# Side-chain requirements of a minibinder against superoxide reductase

The surface of superoxide reductase covered by the binder comprised a helix bearing both acidic and basic side chains, together with neighbouring loops and a strand histidine. The binder, a 63-residue miniprotein, laid two helices across it. All structures and changes in binding described here were computed predictions, and none was measured experimentally.

Target sequence: MPRLFTYTDFAGGSDKVRAYADKHTPVIICDMEAERDTPFQAKVRIGMSIKHPNTSEHHFEYIQLWNLETLVGEVKLSCGSYGNNPIQIETVFTFIPKVSMRLTALAYCNKHGLWRSEEIFIKVYDKS

Starting binder sequence: SKKEKEALEDFLNEMNQALDKVEDFVDTKIPESKKGLKKLLGFLVDILMVMVYRMRKLVRKIF

Computed backbone of the complex, before any changes:
Amino acid sequence: MPRLFTYTDFAGGSDKVRAYADKHTPVIICDMEAERDTPFQAKVRIGMSIKHPNTSEHHFEYIQLWNLETLVGEVKLSCGSYGNNPIQIETVFTFIPKVSMRLTALAYCNKHGLWRSEEIFIKVYDKS
Amino acid sequence: SKKEKEALEDFLNEMNQALDKVEDFVDTKIPESKKGLKKLLGFLVDILMVMVYRMRKLVRKIF
Repeated sequence: MPRLFTYTDFAGGSDKVRAYADKHTPVIICDMEAERDTPFQAKVRIGMSIKHPNTSEHHFEYIQLWNLETLVGEVKLSCGSYGNNPIQIETVFTFIPKVSMRLTALAYCNKHGLWRSEEIFIKVYDKS
Repeated sequence: SKKEKEALEDFLNEMNQALDKVEDFVDTKIPESKKGLKKLLGFLVDILMVMVYRMRKLVRKIF
């Protein structure tokens, strides 16, 4: 039976939540500014310092990138890659923004539930 | 001291991964007829995870 963690709230998180956050919380890595109508890349990474299990019984199922309440993209993950060894995951979403964004990433572990990154603001500007 | 920090973090990461294996064993190999034992062992794993986390936080504070 999976143990459920609702959305991660680092401001209110307990030590138990924080103990599992290091390998479950996705991190968004991207520039803080983007040119309007120009391809922009946002990387989402999990398992930076602590690798996560990747067996059929215990693995991440998906990573999603959201701009507020609008889904930007989803990557469905397959278990068993890398010989069932613990893994680190990084995925890149490429899209063309038109307006400034507030990005949040989600990662779902089939055993430990859904984890959310901090929201980041990306300023979209016009090329001179 | 950078080598000492890295060695301690590697050790604690290995302990974290070992606890994942214990958790997976409890969840998959202990039958549901022993649900009380599964809950107790799951609770003990969580306690150990917190201890490893606190040790990692201390290592980061010192170095």

At the start, binder helix 1 ran from the target's Ile50 loop towards His58 and Lys111, while helix 2 followed the target helix from Asp15 to Asp22. Each design was made from, and compared with, the best design so far.

## The target's Ile50 loop and Pro86

The first design, Q17H+G42L, was predicted to bind better. Binder Gln17 had rested against target Pro86, whereas His17 only grazed Ile50 and Lys51. Binder Leu42 settled against target Arg3, which glycine had scarcely reached, and binder Glu23 and Asp27 gained packing contacts. Leucine may have helped by covering the aliphatic part of the arginine or by steadying helix 2, but neither swap was tested alone. Both were carried forward.

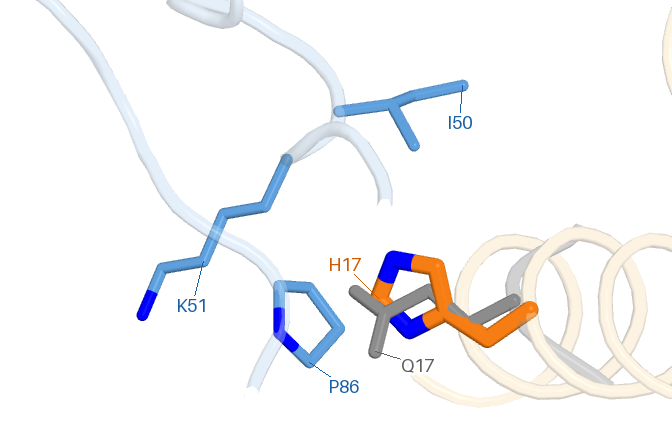
The Q17H swap beside target Ile50, Lys51 and Pro86, with the old side chain in gray, the new one in orange and target residues in blue. Throughout, dashed lines are the polar contacts of just the one model drawn; a bond that most other predictions lack is treated as absent in the text.

With S1G+N13Q, predicted binding was reduced. Binder residue 1 had no lasting contact in either form, and Gln13 lay against target Ile50, which Asn13 had only brushed. Elsewhere, binder Glu23, Asp27 and Asp46 lost their packing against target His112, Lys111 and Tyr20, respectively. The local contacts did not explain these distant losses, and the design was set aside.

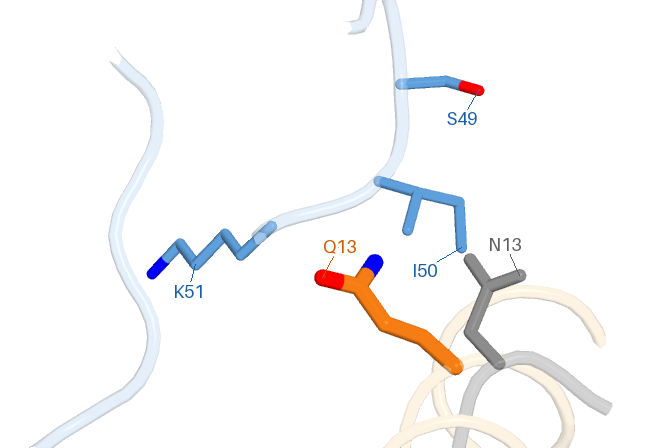
The N13Q swap beside target Ser49, Ile50 and Lys51.

S1G+N13Q+R54K improved predicted binding. Binder Lys54 kept the salt bridge that arginine had made with target Asp15 and also packed against it. Binder Gln13 met target Ile50 and hydrogen-bonded to the Lys51 backbone, while binder Tyr53 gained contact with target Asp22. Only R54K separated this design from the preceding one, so it made the difference in this background, perhaps because the shorter lysine let the helices seat more closely. All three swaps were kept.

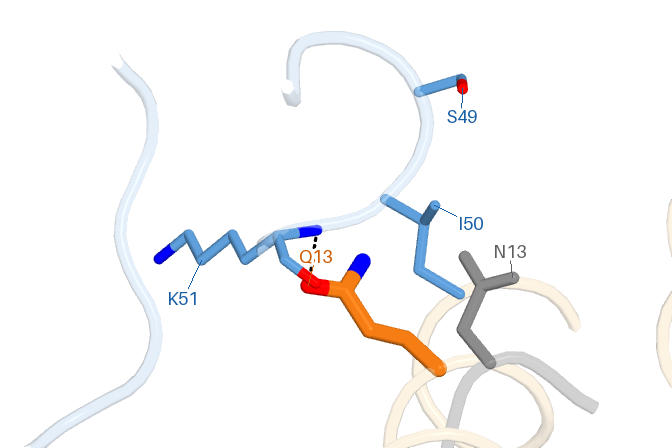
The N13Q swap in the S1G+N13Q+R54K design, with target Ser49, Ile50 and Lys51.

The design carrying H17Q+V22A+T28N+L48G was predicted to bind better and became the best design so far. Binder Thr28 had hardly reached target Glu57, but Asn28 hydrogen-bonded to target Lys111, a suitable partner for an amide oxygen. The restored binder Gln17 retained contact with target Pro86 but gave up the Lys51 contact that histidine had by then made. Binder positions 22 and 48 had no stable contacts before or after. Binder Gln13 gained packing against target Lys51, and binder Glu23 lost its packing against Lys111. The new hydrogen bond was a plausible contributor, though its effect was not isolated.

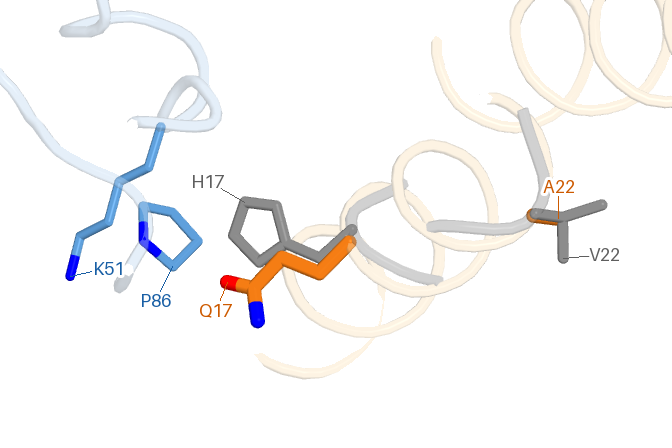
The H17Q+V22A swaps, with target Lys51 and Pro86.

## The target's loops and helix face

D24G+R56I greatly reduced predicted binding, and the binder could not be placed reliably, leaving its new contacts unknown. Binder Asp24 had hydrogen-bonded to target His58. Binder Arg56 had linked the target's helix and loop through a salt bridge to Asp22, hydrogen bonding to Ser49 and packing against Ile50. Neither glycine nor isoleucine could supply those polar side-chain interactions.

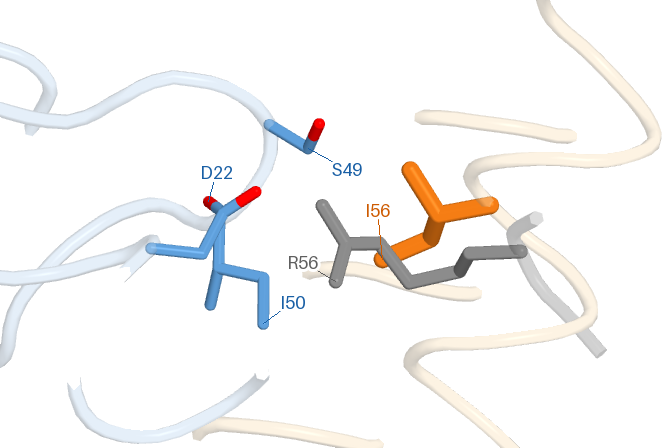
The R56I swap beside target Asp22, Ser49 and Ile50.

Q13W+Q17N+D46Y was predicted to bind far worse, with no dependable pose. Binder Asp46 had formed salt bridges with target Arg3 and Lys16 and a hydrogen bond with Tyr20, and tyrosine removed the charge suited to that basic patch. On helix 1, Trp13 may have been too bulky for glutamine's place at target Lys51, and Asn17 too short to reach target Pro86.

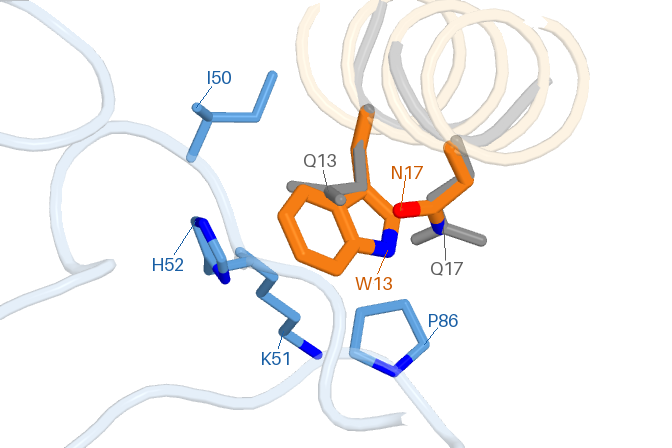
The Q13W+Q17N swaps laid onto the earlier design's pose, with target Ile50, Lys51, His52 and Pro86.

For Q13G+Q17R+L42P, predicted binding fell sharply and the binder's position became uncertain. Gly13 removed the side chain that had bonded to the target's Lys51 backbone, and Arg17 put a positive charge at the contact with target Pro86, near that same lysine. Proline replaced the leucine covering target Arg3 and, lacking a backbone amide hydrogen, probably disturbed helix 2.

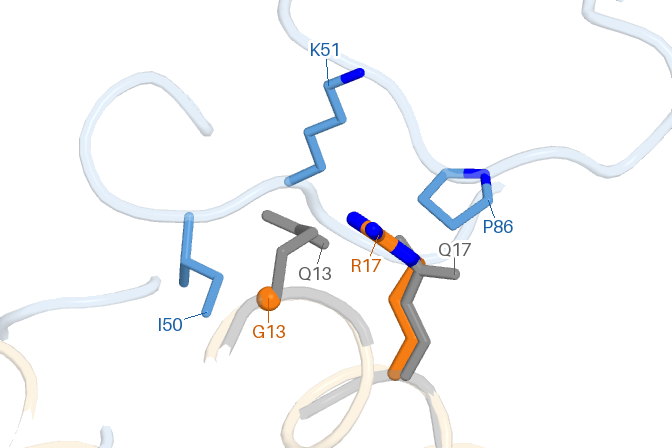
The Q13G+Q17R swaps overlaid on the earlier pose, with target Ile50, Lys51 and Pro86.

D20Y+D24S+D46Q+M49Y left predicted binding much reduced, without a credible complex. The binder lost the carboxylates that had faced target Lys23, His58 and the Arg3 and Lys16 pair, while its flexible Met49, which had leaned on target Tyr20, became a rigid aromatic residue. Poorer charge complementarity was a likely cause.

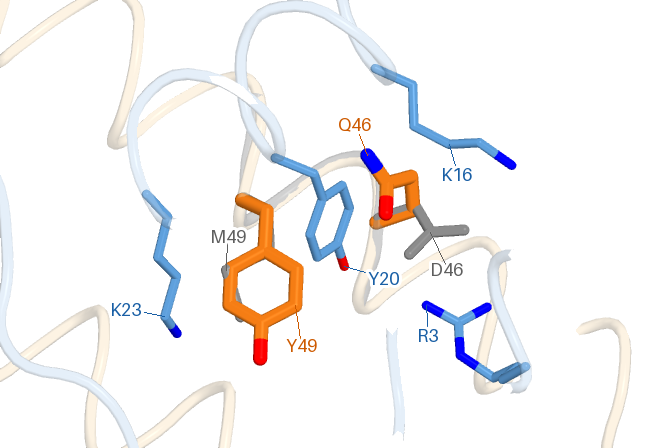
The D46Q+M49Y swaps placed on the earlier pose, with target Arg3, Lys16, Tyr20 and Lys23.

The next design, Q13V+D27E+M49L+K54F, was predicted to bind far worse and had no trustworthy placement. Binder Val13 could not reproduce glutamine's hydrogen bond to target Lys51, nor could Phe54 form a salt bridge with target Asp15. The swaps facing target Lys111 and Tyr20, D27E and M49L, were chemically milder, but their share of the loss was unknown.

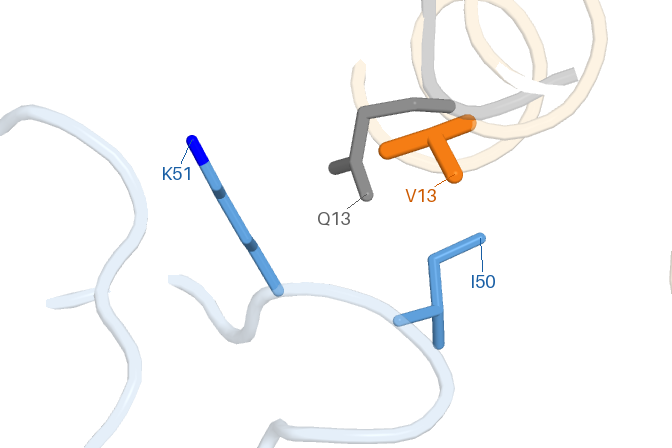
The Q13V swap superimposed on the earlier pose, with target Ile50 and Lys51.

With N16E+L42D+V45M, predicted binding was greatly reduced, and no reliable pose emerged. Binder Asn16 had hydrogen-bonded to target Lys23 and touched Ile50, binder Leu42 had covered target Arg3, and binder Val45 had only skimmed target Tyr20. The new acids might have been expected to suit their basic neighbours, so simple charge pairing did not explain the result. Lost packing or repulsion among the binder's own acids may have contributed.

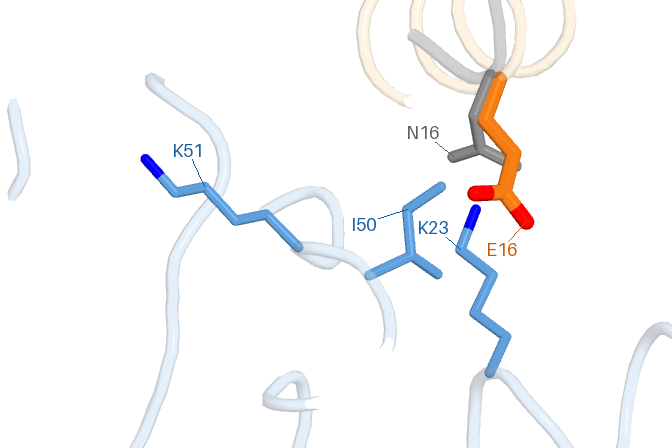
The N16E swap laid onto the earlier pose, with target Lys23, Ile50 and Lys51.

L12V+Q17N+V45A+Y53H gave much weaker predicted binding and an unresolved interface. Binder Tyr53 had spread across target Arg18, Ala19 and Asp22, and binder Gln17 had met target Pro86, whereas binder Leu12 and Val45 had made only glancing contacts. Every swap shortened a side chain, which suggested a cumulative loss of packing.

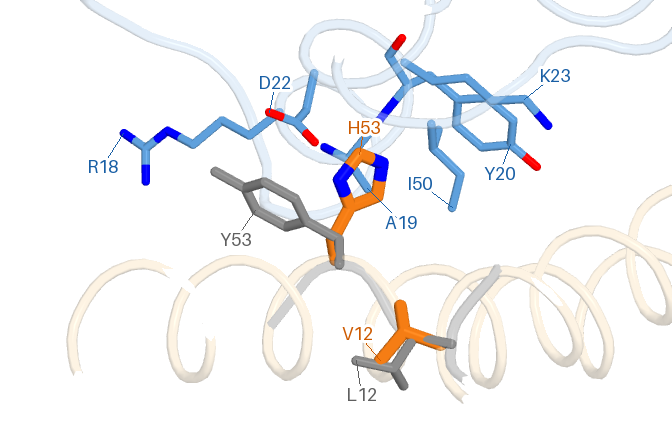
The Y53H+L12V swaps overlaid on the earlier pose, with target Arg18, Ala19, Asp22 and Ile50 among the residues drawn.

Q13L+E23Y+D24K was predicted to bind far worse, and its contacts could not be assigned. Binder Glu23 had paired with target Arg3 and hydrogen-bonded to His112, and tyrosine removed its charge. Binder Lys24 reversed the charge beside target His58 and Lys111, possibly causing repulsion, while Leu13 lacked the amide that had bonded to the target's Lys51 backbone.

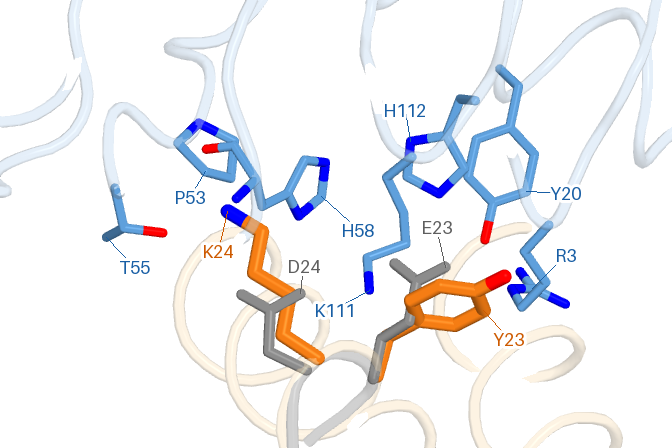
The E23Y+D24K swaps placed on the earlier pose, with target residues including Arg3, His58, Lys111 and His112.

After M49I+Y53Q+R56H+R60D, predicted binding dropped steeply and the pose was uncertain. Binder Arg56 and Arg60 had both formed salt bridges with target Asp22, so a mostly neutral histidine and an aspartate probably turned attraction into repulsion. The binder also lost the Tyr53 ring from the target helix and exchanged the methionine against target Tyr20 for a branched residue.

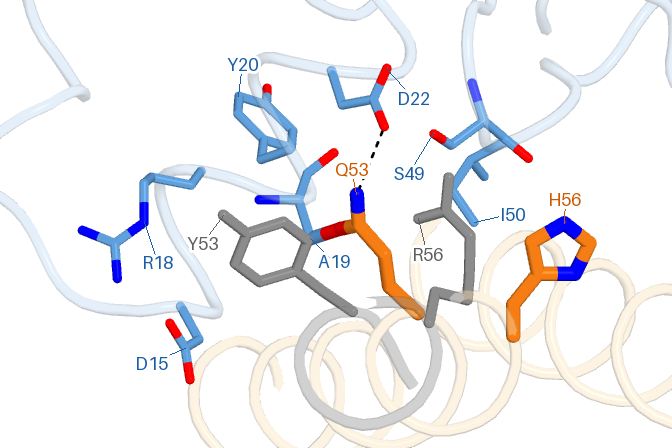
The Y53Q+R56H swaps, with target residues including Arg18, Ala19, Asp22, Ser49 and Ile50.

## The target's Arg3, Lys16 and Tyr20 patch

L12I+N16S+D46G+R60M was predicted to bind far worse, in a shifted pose. Binder Ile12 still grazed target Ile50, and Ser16 kept the hydrogen bond to target Lys23 but not the packing against Ile50. Binder Gly46 scarcely reached target Lys16, and Met60 lost hold of target Asp22. The salt bridge from binder Glu23 to target Arg3 also disappeared, suggesting that the lost charge pairs had helped to position both helices.

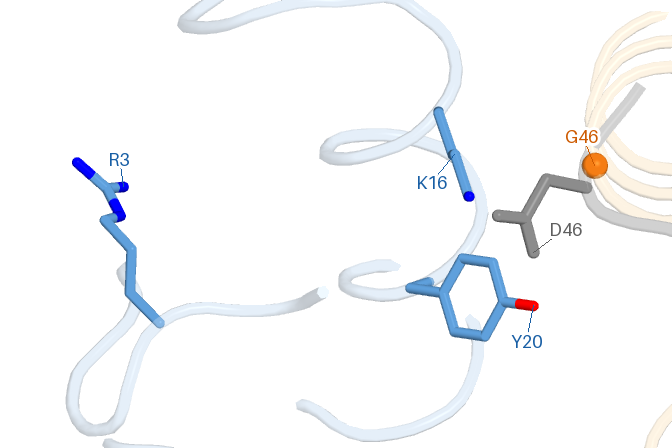
The D46G swap beside target Arg3, Lys16 and Tyr20.

D46Y+R60H greatly reduced predicted binding. Binder Tyr46 still lay against target Lys16 but lacked aspartate's salt bridges and its hydrogen bond to Tyr20, and His60 no longer engaged target Asp22. The binder moved, separating its Glu23 and Asn28 from their polar partners, target Arg3 and Lys111. Lost charge pairing was again the likely explanation, although the two positions could not be separated.

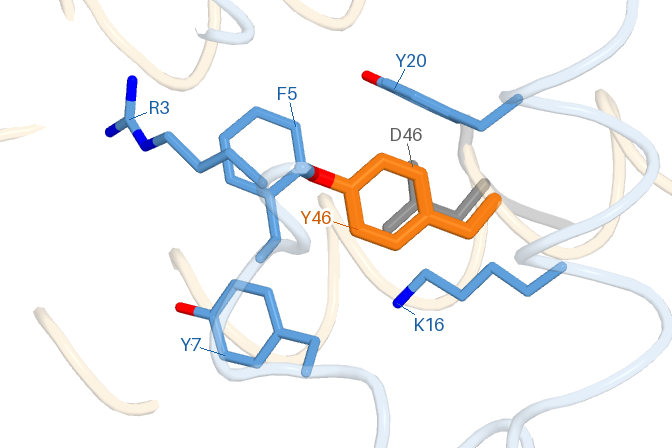
The D46Y swap beside target Arg3, Phe5, Tyr7, Lys16 and Tyr20.

For D27E+V45I+D46Q+K54R, predicted binding was much reduced, with no secure placement. Binder Glu27 and Arg54 preserved the charges facing target Lys111 and Asp15, and position 45 had been peripheral. Neutralising binder Asp46 was therefore a plausible cause, but K54R also undid a swap that had earlier helped.

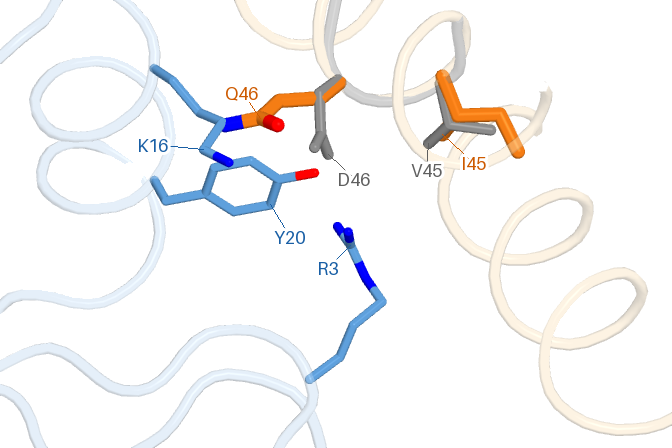
The D46Q+V45I swaps superimposed on the earlier pose, with target Arg3, Lys16 and Tyr20.

N16M+D46R+K54E+R56G was predicted to bind far worse and yielded no convincing complex. In the earlier pose, binder Arg46 would have faced target Arg3 and Lys16, and binder Glu54 would have faced target Asp15, probably with repulsion at both sites. Met16 and Gly56 also removed the groups that had bonded to target Lys23, Asp22 and Ser49.

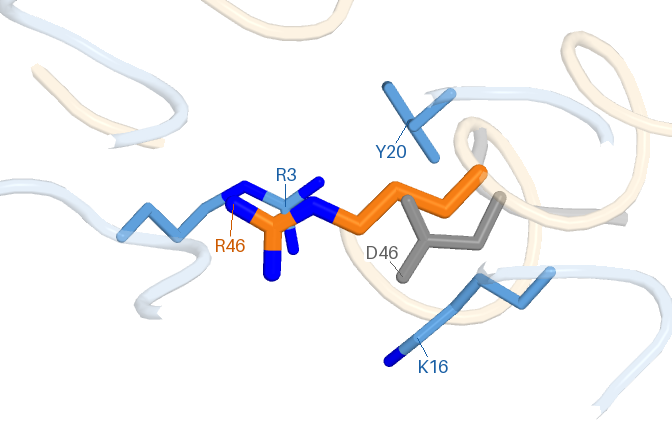
The D46R swap laid onto the earlier pose, with target Arg3, Lys16 and Tyr20.

## The interface as a whole

The best design overall was the fourth, which differed from the start by S1G+N13Q+V22A+T28N+G42L+L48G+R54K. It was predicted to bind far better than the starting binder, with a confidently modelled interface.

Final binder sequence: GKKEKEALEDFLQEMNQALDKAEDFVDNKIPESKKGLKKLLLFLVDIGMVMVYKMRKLVRKIF

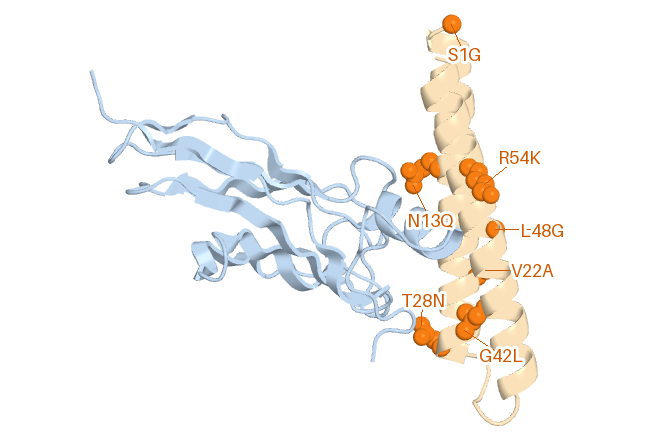
The final complex, with the target in pale blue, the binder in pale orange and the side chains that differ from the start as orange spheres.

The predictions favoured a binder that complemented the target's charges, with acids at positions 20, 23, 24, 27 and 46 facing the target's basic residues and histidines, Lys54 facing Asp15, and Arg56 and Arg60 facing Asp22. They also favoured amides at binder positions 13, 16, 17 and 28, and packing from binder Leu42, Met49 and Tyr53, alongside the unvaried Val50. Only lysine over arginine at position 54 was isolated, so the other preferences were inferred from grouped swaps and contacts. The changes to avoid, on this evidence, were removing or reversing the paired charges, most consistently at Asp46, Asp24, Arg56 and Arg60, shrinking Tyr53, and placing proline or aspartate at position 42.